# Fitting a minibinder to a ribbon-helix-helix protein from Azospirillum

The site on this target, a ribbon-helix-helix domain-containing protein from Azospirillum, is a mostly helical surface where aromatic and aliphatic side chains lie among charged ones. Covering the nonpolar groups is favorable, but stripping water from the charges beside them has a cost, and a binder has to balance the two.

Target sequence: MAGTGGGKEGPILVCRNVKVSGRRTSLRMEPYIWDSLKEICERERLTLNEICTQIDGRRGEANLTASIRVFIVSYYRTAIGNRGFAEDGPSPILRRALDDAVPLED

Starting minibinder, 94 residues: MSEEESLEKFEELLERLEEAIKTLREKGPYPDLLERAERFLRLSRGLRRFFAGAFAEEEEEEEEGEESEEAEFMRELMREMIKLLEEISRRLSQ

A model of the two together, with the target as the first chain:
Amino acid sequence: MAGTGGGKEGPILVCRNVKVSGRRTSLRMEPYIWDSLKEICERERLTLNEICTQIDGRRGEANLTASIRVFIVSYYRTAIGNRGFAEDGPSPILRRALDDAVPLED
Amino acid sequence: MSEEESLEKFEELLERLEEAIKTLREKGPYPDLLERAERFLRLSRGLRRFFAGAFAEEEEEEEEGEESEEAEFMRELMREMIKLLEEISRRLSQ
Repeated sequence: MAGTGGGKEGPILVCRNVKVSGRRTSLRMEPYIWDSLKEICERERLTLNEICTQIDGRRGEANLTASIRVFIVSYYRTAIGNRGFAEDGPSPILRRALDDAVPLED
Repeated sequence: MSEEESLEKFEELLERLEEAIKTLREKGPYPDLLERAERFLRLSRGLRRFFAGAFAEEEEEEEEGEESEEAEFMRELMREMIKLLEEISRRLSQ
């Protein structure tokens, strides 16, 4: 019986169920992470499930919670850089943030 | 500089950017710069809560001097905000 290797001994974690790629997944993350995802969802007009599904689809074997943290930082870094939100089609900021979360490419 | 001090500087820069935007709206025929500045302010205000939450959660591990990814990102944003403030000032001086 393997115990949990690490602890959530530090920050307060909020646990929420999300539907990721058609499956219910329980995520435990700090409140500020949930708040950041909410803001990104509002800007991109996506649901939390949709954003998590897209991150999940691109993370490969990486931990989903860790991938979400990387995505949030990448999203805001891209949005604040010189890219802007001028496009008609799919958001280039969202695409860039998702692409930066992809671990490998040949 | 401590993370608390950095957050205070971040807030100060946001206030300066807000004031610069008001001036830009009143004086300038620079709609593209105004739009960029307004978007930057809106995004950065959202990040204020992100940083405040991240730094509150980090209080327990201050002894090792390794700067968090969030702290580094905030410094990056402050640098970009200063650049934006400088550009606004430059345009308004013309």

Each trial makes one or more replacements in the working design, the best binder so far, and is compared with it. All structures and binding effects here are computed, and would need experiments to confirm them.

## Trial 1: phenylalanine 50 to leucine

With phenylalanine 50 changed to leucine, binding is expected to decrease. The replacement takes an aromatic ring out of the binder's second helix. Neither version can be placed reliably on the target, so contacts cannot explain the loss.

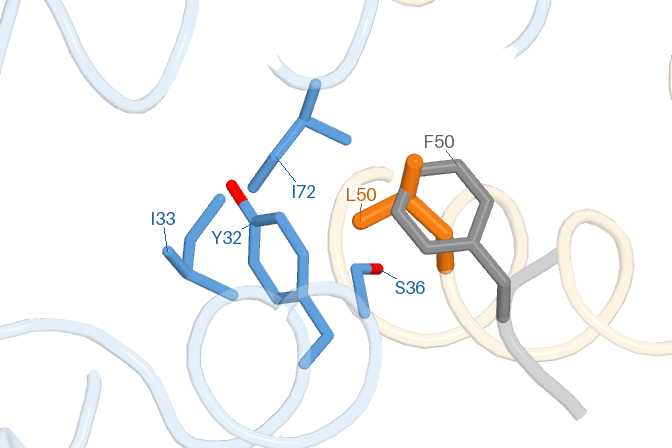
Phenylalanine 50 (gray, old) to leucine (orange, new), with target Tyr32, Ile33, Ser36 and Ile72 in blue. Dashes in these pictures mark polar contacts in a single prediction; the text counts only contacts that most of the models share.

## Trial 2: phenylalanine 50 to methionine

For this binder, phenylalanine 50 to methionine is predicted to hinder binding. The binding geometry remains uncertain, but the shortfall of another nonpolar side chain suggests that hydrophobicity alone does not substitute for the ring.

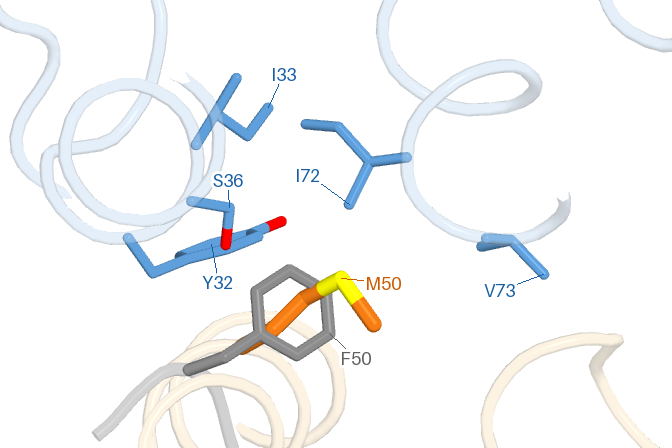
Phenylalanine 50 to methionine, with target Tyr32, Ile33, Ser36, Ile72 and Val73.

## Trial 3: glutamate 60 to isoleucine

Changing glutamate 60 to isoleucine leaves predicted affinity about the same. There are no dependable contacts to compare, though the charge at this point in helix 2 appears to matter little. The working design keeps its glutamate.

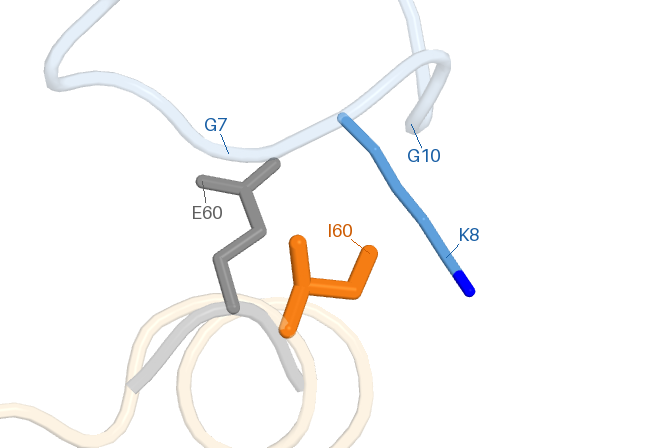
Glutamate 60 to isoleucine, with the old binder overlaid on the new pose near target Gly7, Lys8 and Gly10.

## Trial 4: alanine 54 to aspartate

The computed outcome of alanine 54 to aspartate is a less stable complex. Aspartate adds charge and favors helices less than alanine does. Either could matter in helix 2, but without a settled pose the cause stays open.

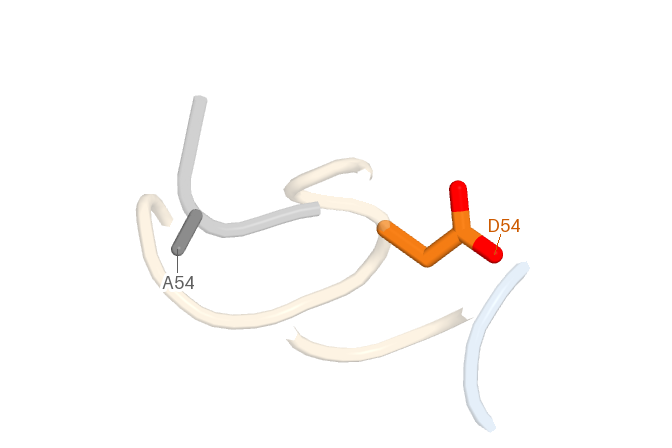
Alanine 54 to aspartate, with the old binder overlaid on the new pose and no target residue near enough to draw.

## Trial 5: glycine 53 to asparagine and phenylalanine 73 to methionine

With glycine 53 to asparagine and phenylalanine 73 to methionine, the binder is predicted to hold the target more loosely. The replacements sit in helices 2 and 3 respectively, and their effects cannot be separated. Placement on the target is still unresolved, and the starting sequence remains the working design.

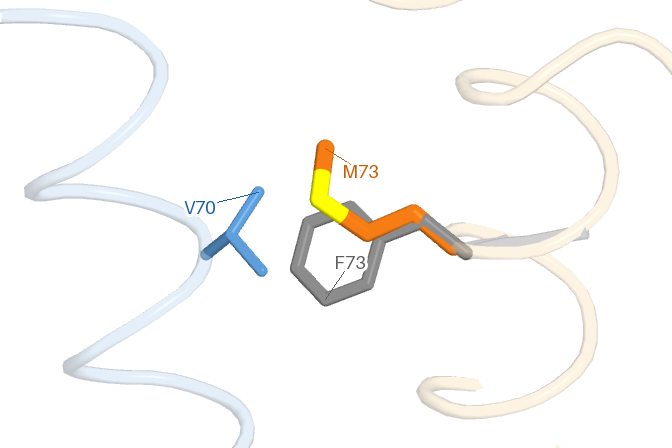
Phenylalanine 73 to methionine, with the old binder overlaid on the new pose near target Val70.

## Trial 6: phenylalanine 73 to leucine

Once phenylalanine 73 becomes leucine, binding is expected to increase greatly. The binder now takes a defined position, with its Leu73 nestled against target Tyr76, Arg77 and Ile80. A compact, branched side chain plausibly fits where the rigid ring does not. Leu73 joins the working design.

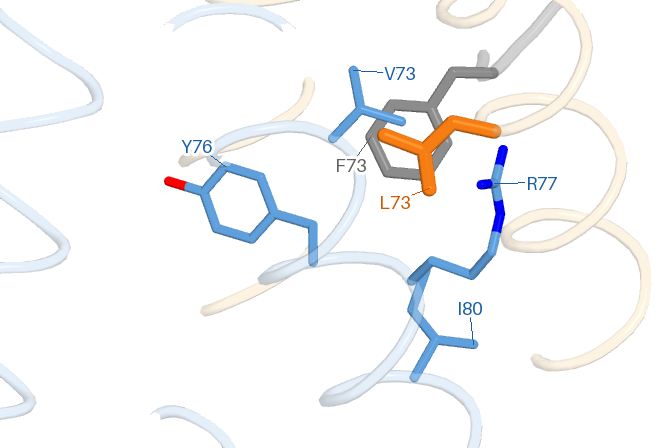
Phenylalanine 73 to leucine, with target Val73, Tyr76, Arg77 and Ile80.

## Trial 7: glutamate 72 to lysine

Glutamate 72 to lysine is modelled as roughly neutral for binding. In helix 3, the binder's Glu72 forms a salt bridge with target Arg77, whereas lysine finds no lasting partner. That bridge seems to contribute little, as is common for ion pairs exposed to water. The replacement is not kept.

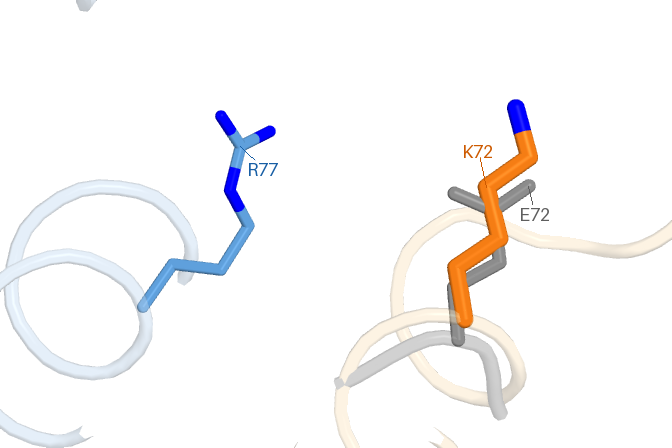
Glutamate 72 to lysine, with target Arg77.

## Trial 8: glutamate 76 to alanine

On changing glutamate 76 to alanine, predicted affinity worsens. The binder's Glu76, in helix 3, lies against target Arg77 and pairs with its charge, while alanine only grazes target Ile80. Binder Leu43 also loses its packing against target Ala79 and Ile80.

These losses apparently outweigh a new salt bridge from binder Arg49 to target Asp35 and the separation of binder Arg36 from the similarly charged target Arg83.

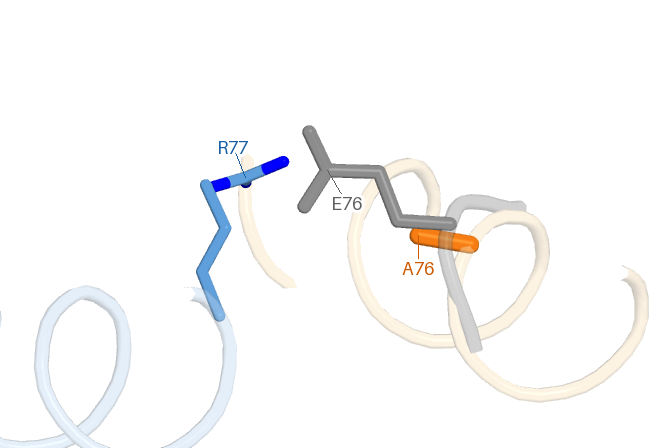
Glutamate 76 to alanine, with target Arg77.

## Trial 9: glutamate 70 to arginine

Glutamate 70 to arginine is predicted to destabilize the complex severely. This helix 3 glutamate only brushes target Val73, yet the variant has no reliable placement. So light a contact does not explain the loss. One possibility is that a positive charge is unwelcome near the site's arginines.

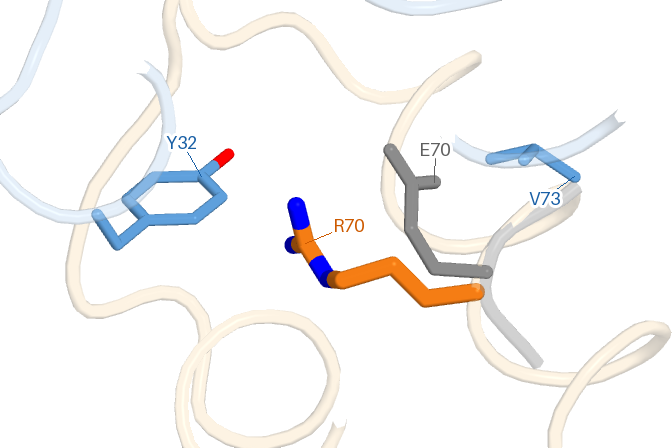
Glutamate 70 to arginine, with the variant overlaid on the earlier pose near target Tyr32 and Val73.

## Trial 10: phenylalanine 50 to leucine, with Leu73 present

Made in the current working design, phenylalanine 50 to leucine gives looser predicted binding. The binder's Phe50 rests against target Tyr32 and Ile72, and with leucine the pose becomes uncertain. The broad ring probably fills this patch better than an aliphatic chain, in keeping with trials 1 and 2.

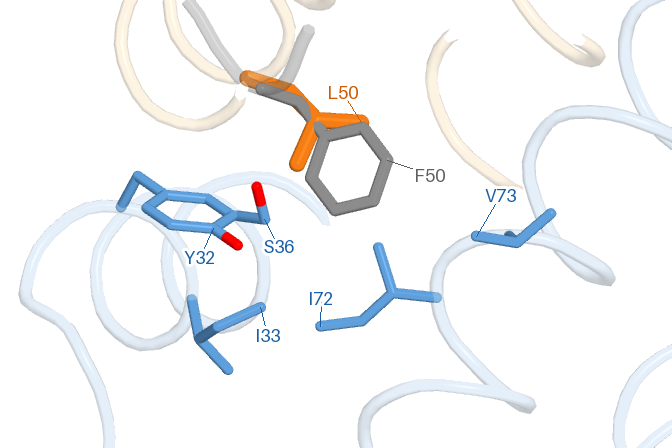
Phenylalanine 50 to leucine, with target Tyr32, Ile33, Ser36, Ile72 and Val73.

## Trial 11: glutamate 60 to aspartate

With glutamate 60 changed to aspartate, binding is expected to stay about level. The shorter side chain gives up a glancing contact with target Glu9. Elsewhere, binder Arg49 pairs with target Asp35 and binder Arg36 parts from target Arg83, to no clear net benefit. As in trial 3, position 60 looks peripheral, and the working design is unchanged.

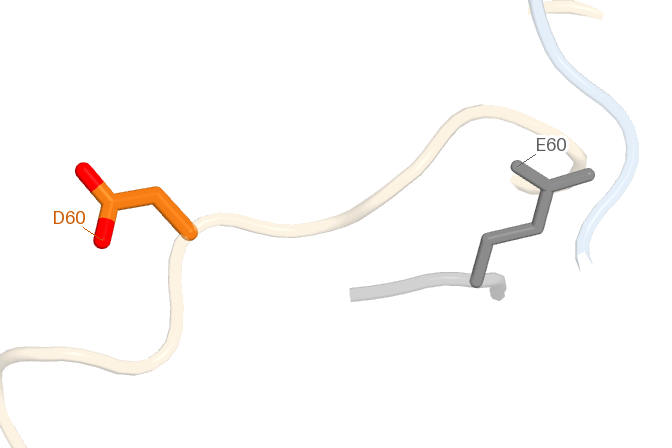
Glutamate 60 to aspartate, with the old binder overlaid on the new pose and no target residue near enough to draw.

## Trial 12: glutamate 70 to leucine

For this binder, glutamate 70 to leucine is predicted to hinder binding badly. Leucine might seem a good match for target Val73, which the glutamate skims, but the complex loses its defined arrangement. Since both a nonpolar and a positive side chain do poorly, the negative charge itself is probably useful.

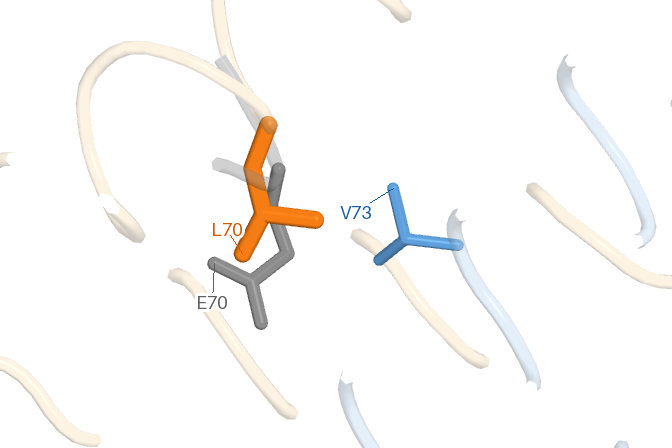
Glutamate 70 to leucine, with target Val73.

## Trial 13: glycine 53 to leucine

Changing glycine 53 to leucine sharply worsens computed affinity. The binder's Gly53 just reaches target Tyr32, and the leucine variant cannot be positioned with confidence. Having no side chain may be what lets helix 2 approach the tyrosine so closely.

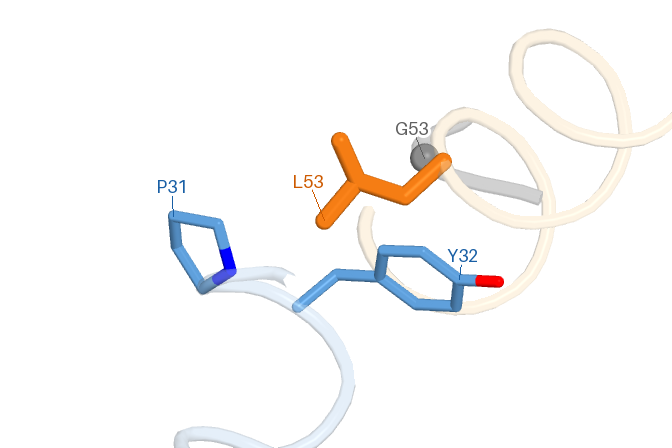
Glycine 53 to leucine, with the variant overlaid on the earlier pose near target Pro31 and Tyr32.

## Trial 14: arginine 39 to valine

The modelled outcome of arginine 39 to valine is a less stable complex. The binder's Arg39, in helix 2, has no persistent contact with the target. Valine lightly meets target Arg43, the binder shifts, and its Arg36 leaves target Arg83. These contacts do not account for the loss, although valine's poor fit to helical backbones may contribute.

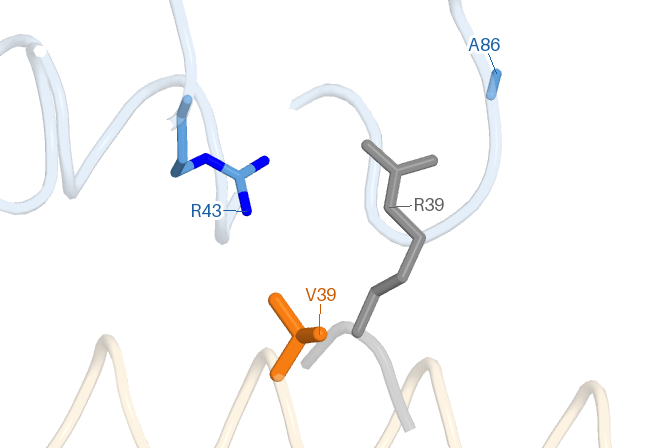
Arginine 39 to valine, with target Arg43 and Ala86.

## Trial 15: arginine 39 to isoleucine and phenylalanine 50 to leucine

With arginine 39 to isoleucine and phenylalanine 50 to leucine, the binder is predicted to bind far more loosely. The ring that meets target Tyr32 and Ile72 is gone, and no trustworthy pose remains. Leu50 is already unfavorable alone. Isoleucine, branched near the backbone like valine, may add to the damage, but is not tested separately.

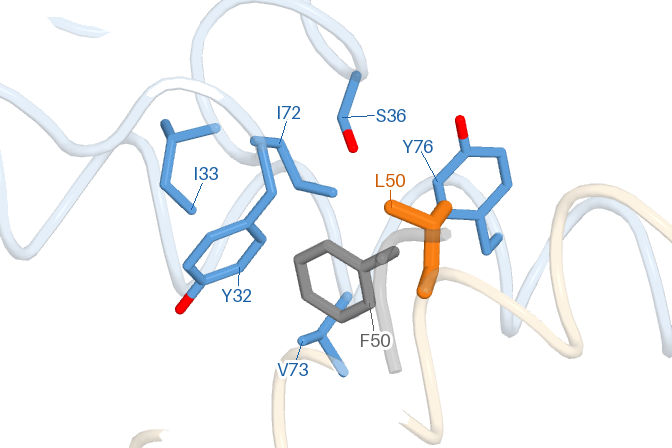
Phenylalanine 50 to leucine, with the variant overlaid on the earlier pose near target Tyr32, Ile33, Ser36, Ile72, Val73 and Tyr76.

## Trial 16: glycine 53 to methionine and alanine 54 to methionine

Once glycine 53 and alanine 54 both become methionine, binding is expected to fall steeply. Both original residues face target Tyr32, the glycine marginally and the alanine snugly, while the variant has no well-defined placement. Crowding around that ring is a likely cause, though neither replacement can be singled out.

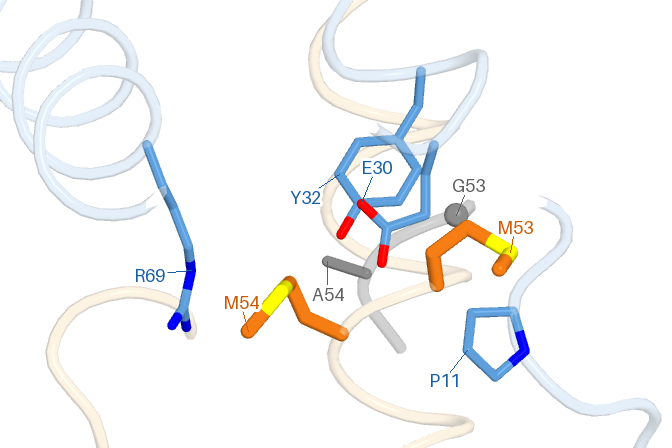
Glycine 53 to methionine and alanine 54 to methionine, with target Pro11, Glu30, Tyr32 and Arg69.

## Trial 17: leucine 47 to alanine and glutamate 57 to alanine

Together, leucine 47 to alanine and glutamate 57 to alanine are predicted to help binding. In helix 2, binder Leu47 lies against target Tyr76 and Ile80, and alanine keeps only the tyrosine contact. Binder Glu57 makes a hydrogen bond to target Tyr32 and a salt bridge with target Arg69, but also sits near the negative target Glu30. Ala57 retains just a faint contact with that glutamate.

Elsewhere, binder Arg36 moves away from target Arg83, and binder Leu43 comes off target Ile80. Relief of repulsion or crowding may outweigh the lost interactions, but the credit cannot be divided. Both alanines enter the working design.

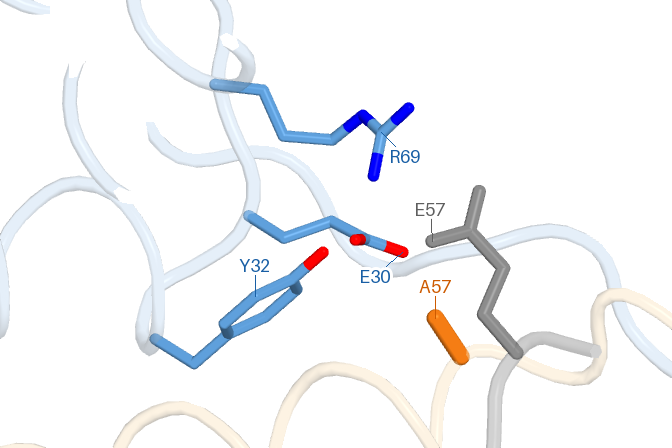
Glutamate 57 to alanine, with target Glu30, Tyr32 and Arg69.

## Trial 18: leucine 77 to tyrosine

On changing leucine 77 to tyrosine, predicted affinity improves greatly. The binder's Leu77, in helix 3, contacts target Ile80. Tyrosine keeps that contact, extends the packing to target Tyr76 and hydrogen-bonds to that residue's backbone. A larger nonpolar face with a polar tip appears to suit this spot.

Binder Phe50 now also reaches target Tyr76, and binder Glu69 settles against target Val73 and Arg77. In exchange, binder Leu73 loses packing with target Val73, and binder Glu76 loses its salt bridge to target Arg77. Tyr77 is carried forward.

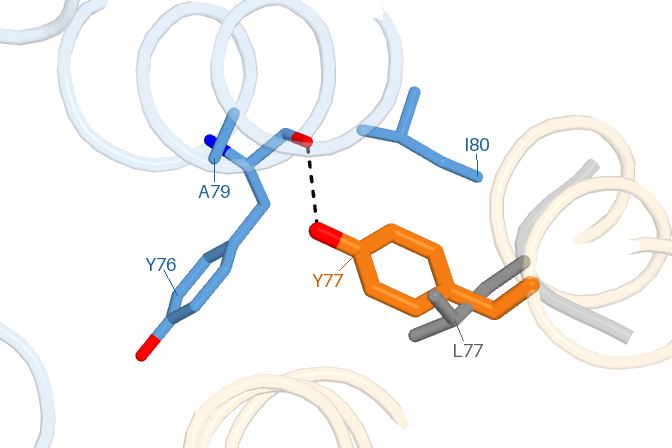
Leucine 77 to tyrosine, with target Tyr76, Ala79 and Ile80.

## The resulting design

The best design overall combines leucine 47 to alanine, glutamate 57 to alanine, phenylalanine 73 to leucine and leucine 77 to tyrosine. It is predicted to bind far better than the start, with a confidently modelled interface.

Final sequence: MSEEESLEKFEELLERLEEAIKTLREKGPYPDLLERAERFLRLSRGARRFFAGAFAAEEEEEEEGEESEEAELMREYMREMIKLLEEISRRLSQ

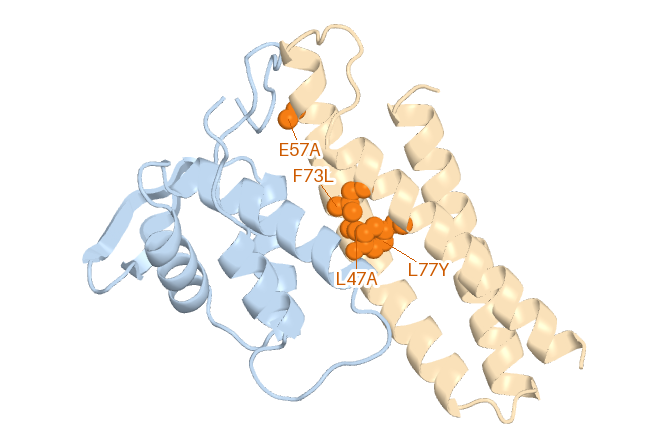
The whole final complex, with the target pale blue, the binder pale orange and side chains that differ from the start as orange spheres.

## What this target wants from a binder

The predictions favor a nonpolar core built around target Tyr76 and Ile80. Binder positions 73 and 77 give the largest gains, with a compact leucine at 73 and a tyrosine that can both pack and hydrogen-bond at 77. Binder Phe40, Leu43 and Ala47 complete this patch. Position 50 favors the phenylalanine ring, which stretches across target Tyr32, Ser36, Ile72, Val73 and Tyr76. Beside target Tyr32, the models prefer small residues: glycine at binder position 53 and alanine at 54. The alanines at 47 and 57 are supported only as a pair.

Around the core, the predictions favor complementary charges. Binder Glu69, Glu70 and Glu80 pair with target Arg77, Arg69 and Arg83 respectively, and binder Arg49 pairs with target Glu39. The Glu70 bridge in the final model may explain that position's sensitivity. Glutamate is also preferred to alanine at binder position 76, although its salt bridge does not persist. Binder positions 60 and 72 tolerate the replacements tried.

On these predictions, the binder changes to avoid are removing the ring at 50, adding bulk at 53, putting aspartate at 54, giving up the acid at 70, and placing valine, or possibly isoleucine, at 39.